Scientist: The target is the flagellar protein FliT: MNTNLLLEQYEQLNYVVEQMLIDTQKEDWESLISWQPKYHQLTENLKLTDGLTFIESIPLQHQDVIKMYFNNIISYHQQLVQLMHARRRELSKLIGEQVDYQTKINSYQKIADLL

The starting minibinder is: MLTPEERKENAALAKVYKKAAREAARAIAPEDSDAVDELLAMIERYAGEFPPAYYRRVMRLAMEAFKLKMMERSPFGLADDLRRRLRRVRRGRR

The two are predicted to dock like this:
Amino acid sequence: MNTNLLLEQYEQLNYVVEQMLIDTQKEDWESLISWQPKYHQLTENLKLTDGLTFIESIPLQHQDVIKMYFNNIISYHQQLVQLMHARRRELSKLIGEQVDYQTKINSYQKIADLL
Amino acid sequence: MLTPEERKENAALAKVYKKAAREAARAIAPEDSDAVDELLAMIERYAGEFPPAYYRRVMRLAMEAFKLKMMERSPFGLADDLRRRLRRVRRGRR
């Protein structure tokens, strides 16, 4: 079991999720999306390492650090999901407004063609 | 009602948007083909309905929404596993 690898993976994931949240709070959606490959890589790697380790066998000092990262990551992730949902709702409204506008124009043109 | 020039322009734009949509889906959530198919159908439908300036505007919004939807559908299930694991650590440390 490699405790240093596990700690490094949690540290990296904590950093990436924190940066994703910062970018999202700035409404920098392009930057948020650009983090996704790294986030995915880190979560997959962590699942493999964490699946091989019972956390109770890790020194208590390292357990406390991992718990800190756990709490941060969960908190940041919850905030991220809420912000992404809100943005998607906003985008859906904006798209709907454009579609409704064009639909009205098409209807007027259809009537004009009949005259 | 689109002119032949507008239809040609939108057809070229649609090719660009379809390529971008497939690339984004592969990068973010390669397992979710249904969402990609829905976006591809929308790209084609709107190419026939909007003048090019409006088509670009709508597709910029739709592409952003699509990428965010894919990110929400990518496996964030790790958060549930982490939450479960955190509860075990707290109990085990009494």

How does it sit?

Colleague: Its third helix lies against FliT's Trp29, Ile33 and the stretch from Met84 to Tyr101. Its fourth meets FliT's Ile55, Phe70 and Ile74. All structures and binding outcomes here are computed predictions, not measurements.

Scientist: Call the best design so far the template. Would it bind better or worse after the replacements Glu49→Arg + Phe76→Ala?

Colleague: Better, by prediction, so both are kept. Arg49 hydrogen-bonds to FliT's Thr103. Loop residue 76 loses the target's Tyr39 and His77, while the binder's Pro75 settles against that histidine, perhaps given room by the missing ring.

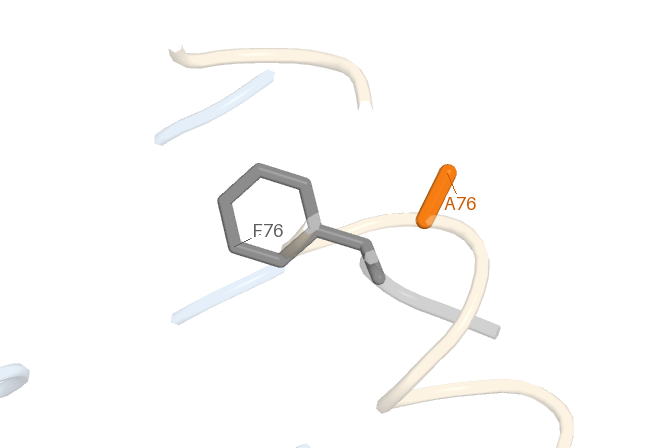
Phe76→Ala, with the old binder overlaid on the new pose, the old side chain gray, the new orange, and target residues (none close enough here) blue. The close-ups each come from a single predicted structure, whose polar contacts are dashed; the description keeps to bonds found in a majority of the models.

Scientist: Is complex formation favoured or disfavoured by Glu64→Arg + Val89→Ile?

Colleague: Disfavoured, in the model. Position 64, in the third helix, trades its salt bridge with FliT's Arg87 for one with Glu30, leaving two positive charges close together. That repulsion may be responsible, though Ile89 also changes, adding the target's Gln63.

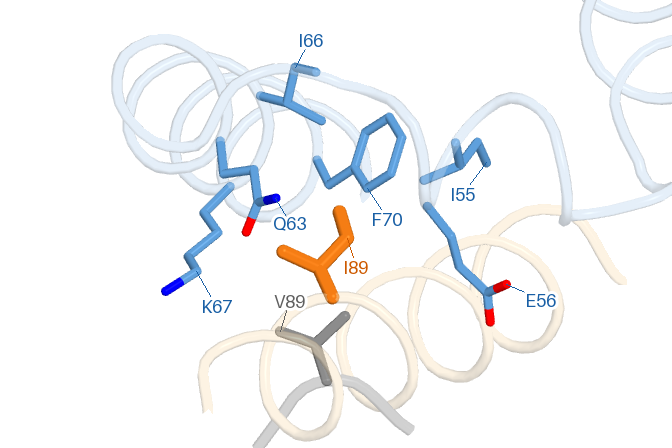
Val89→Ile beside target Ile55, Gln63 and Lys67.

Scientist: I only have budget for designs that improve binding. Does Phe50→Asn + Val89→Leu qualify?

Colleague: It doesn't; predicted binding goes down. Leu89 reaches further, to FliT's Leu52 and Phe70, but loop residue 50 lets go of the target's Val99 and Gln102. Losing that aromatic packing plausibly outweighs the additions.

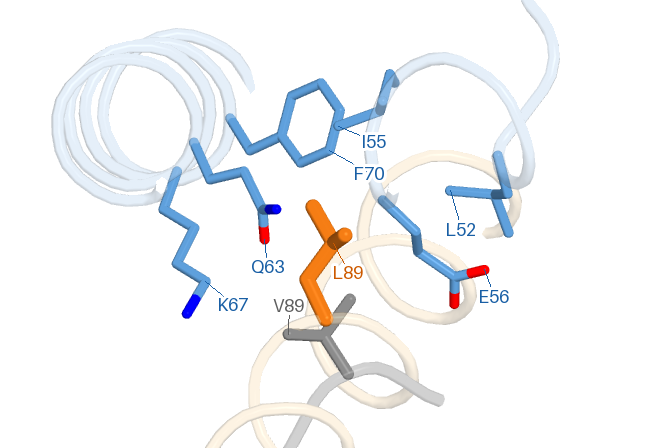
Val89→Leu among target Leu52, Ile55, Lys67 and Phe70.

Scientist: True or false: compared with the template, Lys69→Arg changes binding very little.

Colleague: True, as modelled. Either side chain rests on FliT's Arg88 from the third helix, so the same like-charge pairing remains.

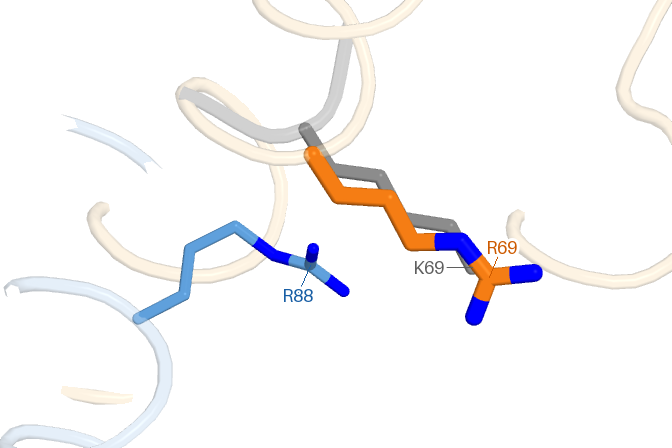
Lys69→Arg beside target Arg88.

Scientist: Would binding be better or worse after Arg57→Gln + Arg83→Lys?

Colleague: Neither, it is expected to be similar. Gln57 gives up a hydrogen bond to FliT's Gln98, apparently a dispensable one. In the fourth helix, lysine's long chain covers the target's Ile74 as arginine's does.

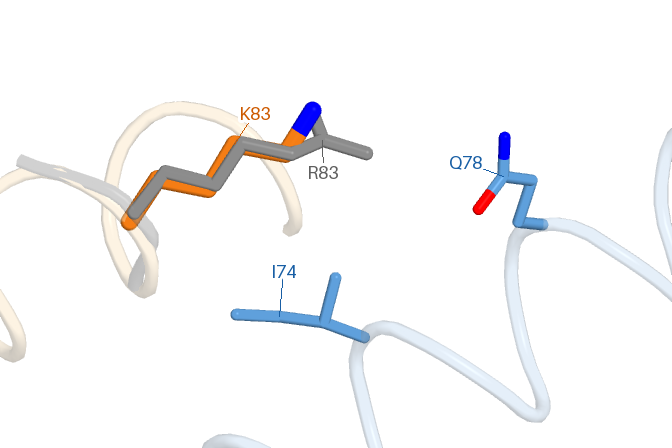
Arg83→Lys near target Ile74 and Gln78.

Scientist: Does Val58→Met + Glu72→Tyr favour or disfavour the complex?

Colleague: It is predicted to disfavour it strongly. Both sit in the third helix. Met58 still touches FliT's Gln98. Tyr72 keeps a hydrogen bond to the target's His85 but loses Met84 and the salt bridge with Arg88. The missing charge is my main suspect, though neither replacement appears alone.

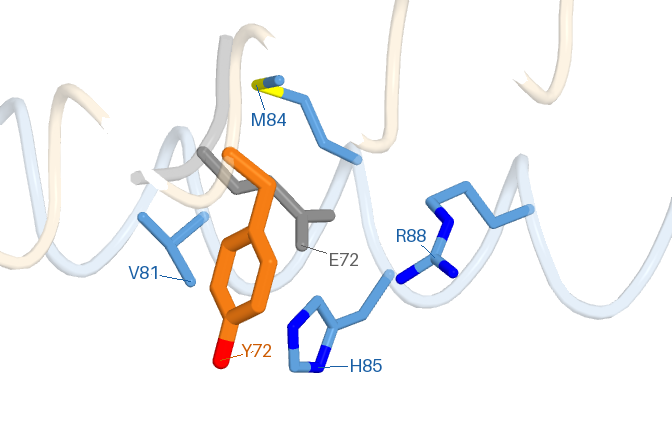
Glu72→Tyr with target Val81, Met84, His85 and Arg88.

Scientist: Does Ala62→Val + Arg91→Pro earn a place in my budget?

Colleague: It doesn't; computed binding is flat. Val62 fits more closely against FliT's Ile95, while position 91, near the binder's end, has no lasting target contact either way.

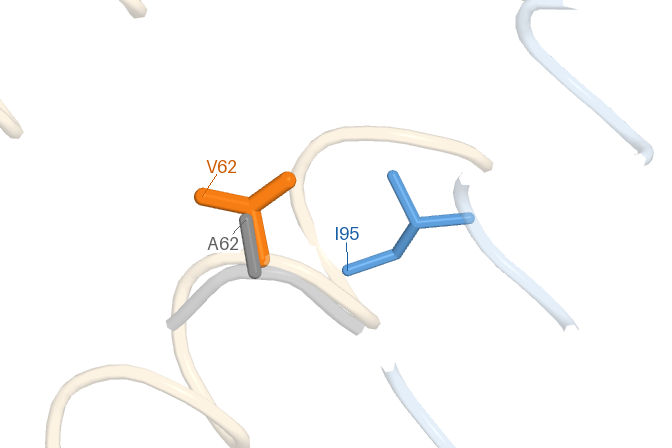
Ala62→Val beside target Ile95.

Scientist: True or false: Phe50→Tyr + Pro51→Ser makes little difference.

Colleague: False; predicted binding deteriorates. Tyr50 retains FliT's Val99 and Gln102, but Ser51 loses proline's contact with Gln102, and the binder's Arg49 loses its hydrogen bond. Serine may loosen this loop, or the added tyrosine hydroxyl may fit poorly.

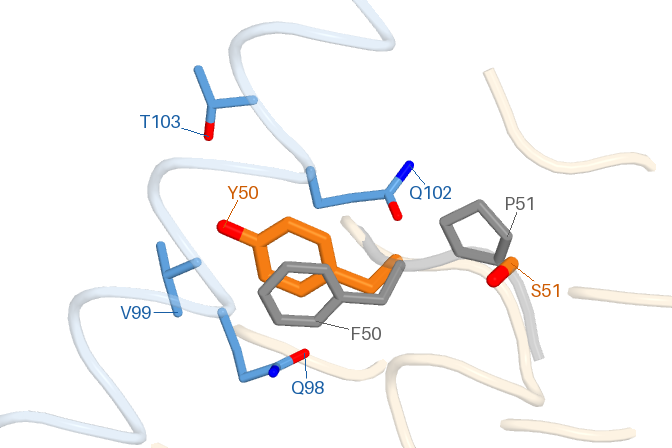
Phe50→Tyr + Pro51→Ser near target Gln98, Val99, Gln102 and Thr103.

Scientist: Better or worse after Tyr54→Ser?

Colleague: Better, the prediction says, and this becomes the template. Early in the third helix, tyrosine leans on FliT's Tyr101, whereas serine only grazes Gln102. The binder's Phe50 gains the target's Gln98, and its Val58 shifts from Gln98 to Ile95. Removing bulk may let these neighbours seat better.

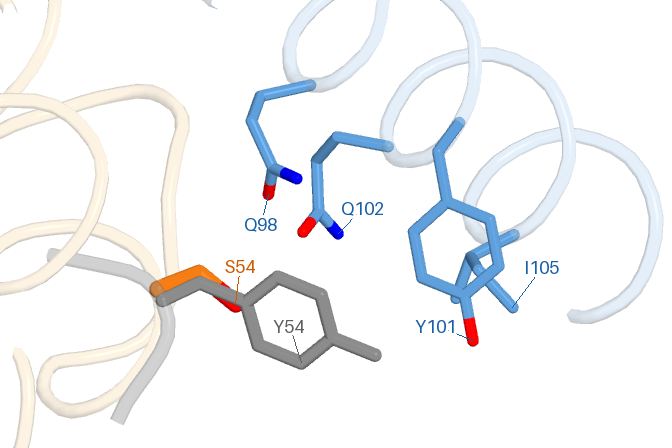
Tyr54→Ser with target Gln98, Tyr101, Gln102 and Ile105.

Scientist: Is association favoured or disfavoured by Met1→Val + Arg85→Met?

Colleague: Neither; modelled association is about the same. Residue 1 only skims the target. In the fourth helix, Met85 keeps FliT's Phe70 and adds Gly51 and Ile55, suggesting a long neutral chain can serve here.

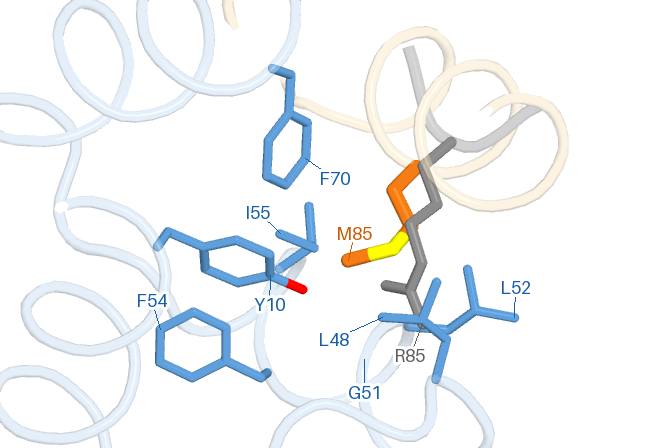
Arg85→Met near target Gly51, Ile55 and Phe70.

Scientist: Does Met1→Ile + Arg88→Ser qualify as an improvement worth funding?

Colleague: No; expected binding stays level. The binder's Arg88 merely brushes FliT's Leu52 and Glu56, so serine has little to lose, and residue 1 remains peripheral.

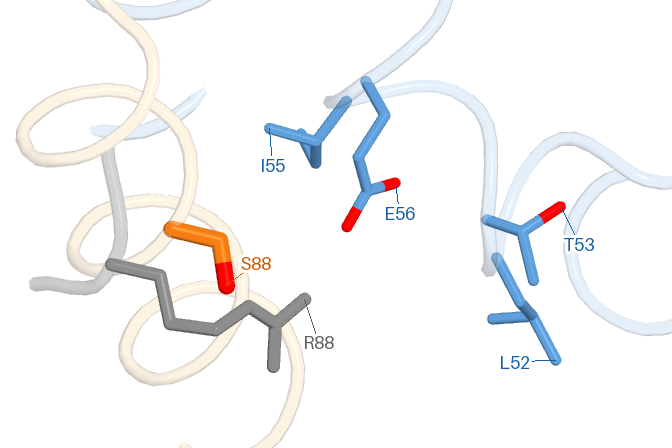
Arg88→Ser near target Leu52, Thr53, Ile55 and Glu56.

Scientist: True or false: Arg49→Glu changes binding very little.

Colleague: True, by prediction, so Arg49 stays. This second-helix position exchanges its hydrogen bond to FliT's Thr103 for one from its backbone to Asn106. Since reverting costs so little, Phe76→Ala probably supplies the first design's gain.

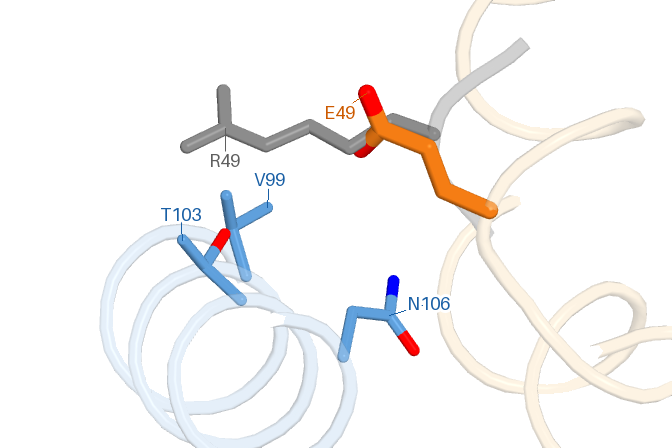
Arg49→Glu with target Val99, Thr103 and Asn106.

Scientist: Would it bind better or worse with Leu68→Gln + Asp81→Phe?

Colleague: Far worse, according to the model. Leu68, in the third helix, nestles among FliT's Trp29, Met84, Arg87 and Arg88. Glutamine loses Met84 and puts a polar amide against largely nonpolar surfaces. That likely does the damage, although Phe81, newly touching the target's Lys47 and Asp50, could contribute.

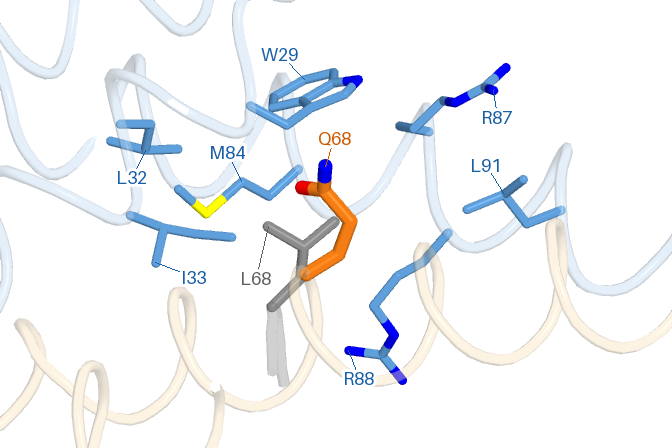
Leu68→Gln among target Trp29, Met84, Arg87 and Arg88.

Scientist: Is the complex favoured or disfavoured by Ala24→Phe + Glu64→Leu?

Colleague: Favoured, as computed, and both join the template. Phe24 reaches from the first helix to FliT's Ile33, which alanine misses. Leu64 gives up the salt bridge with the target's Arg87 but stays on Trp29 and Leu91. Both offer nonpolar surface to nonpolar partners, and their contributions can't be separated.

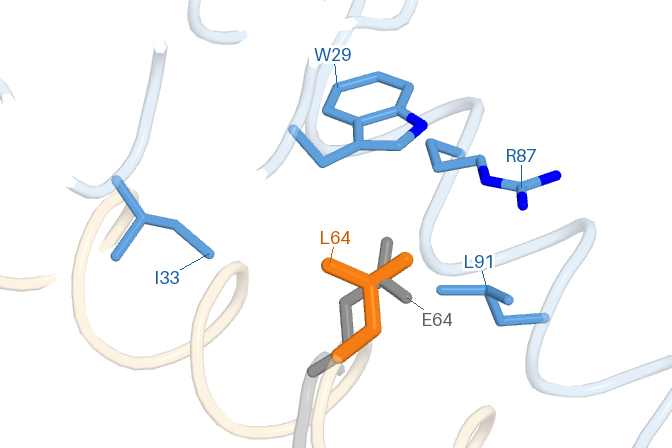
Glu64→Leu with target Trp29, Ile33, Arg87 and Leu91.

Scientist: Should my budget stretch to Arg85→Glu + Leu86→Glu?

Colleague: No; predicted binding falls sharply, and the binder can't be placed reliably, so its new contacts are unknown. In the template, Arg85 pairs with FliT's Asp50 and hydrogen-bonds to Tyr10, while Leu86 covers the target's Lys67 and Phe70. Glutamates might repel Asp50 and spoil that hydrophobic packing.

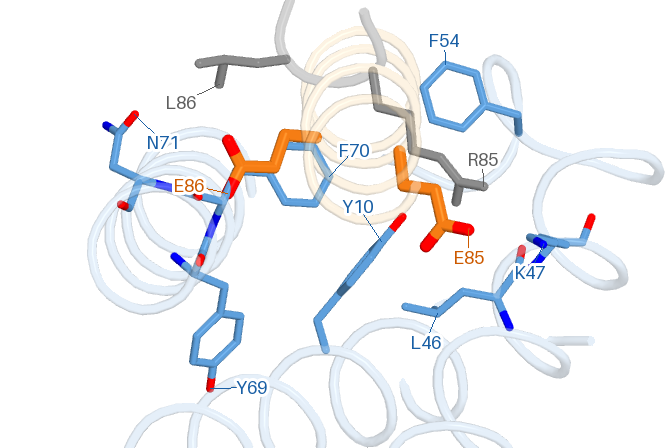
Arg85→Glu + Leu86→Glu overlaid on the earlier design's pose, near target Tyr10, Leu46 and Phe70.

Scientist: True or false: Arg49→Tyr + Ala65→Met leaves binding much as it is.

Colleague: True, in the prediction. Tyr49 hydrogen-bonds to FliT's Thr103, and Met65 extends beyond the target's Leu91 to Arg88, Ser92 and Ile95. The contacts don't explain why this brings no gain.

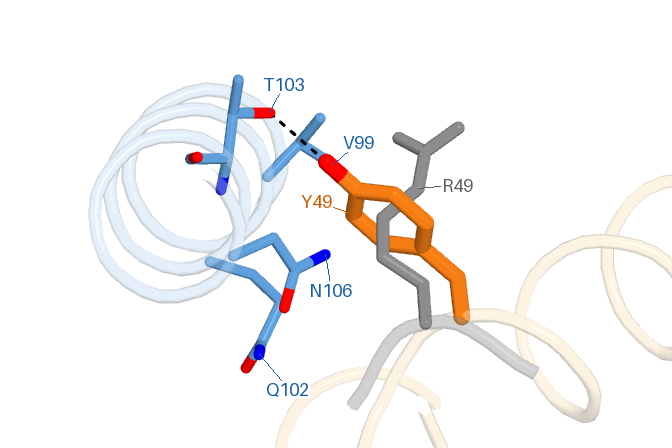
Arg49→Tyr near target Val99, Gln102, Thr103 and Asn106.

Scientist: Which design comes out best overall?

Colleague: The one carrying Ala24→Phe + Glu49→Arg + Tyr54→Ser + Glu64→Leu + Phe76→Ala, predicted to bind far better than the start, with a confidently modelled interface: MLTPEERKENAALAKVYKKAAREFARAIAPEDSDAVDELLAMIERYAGRFPPASYRRVMRLAMLAFKLKMMERSPAGLADDLRRRLRRVRRGRR

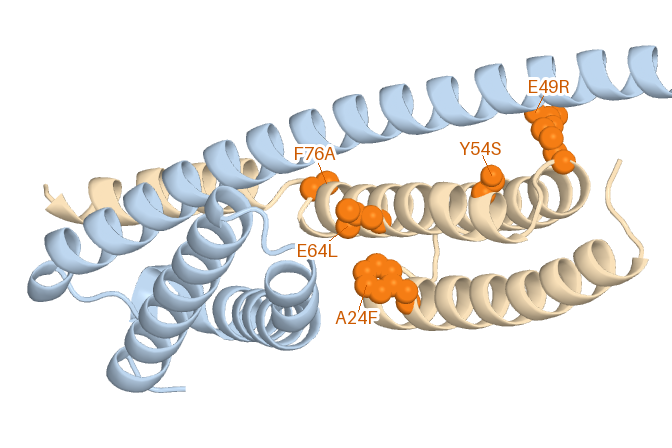
The final complex, with FliT pale blue, the binder pale orange, and side chains that differ from the start as orange spheres.

Scientist: So what does FliT want from a binder?

Colleague: The predictions favour a hydrophobic third-helix face, with Leu61, Leu64, Leu68 and Met71 covering the target's Trp29, Ile33, Met84 and Leu91, and the binder's Phe24 alongside. They favour glutamate at 72, facing FliT's His85 and Arg88, and the binder's Phe50 and Pro51 in the loop by the target's Val99. In the fourth helix, Leu82 and Leu86 cover FliT's Phe70, with arginine or methionine at 85. Small side chains seem preferable at binder position 54 and probably 76.

They argue against polar residues at binder positions 50 and 68, positive charge at 64, losing the acid at 72, and acids at 85 and 86 together, though each warning rests on paired replacements. Extra contacts alone, as at 62 or 65, need not improve predicted binding.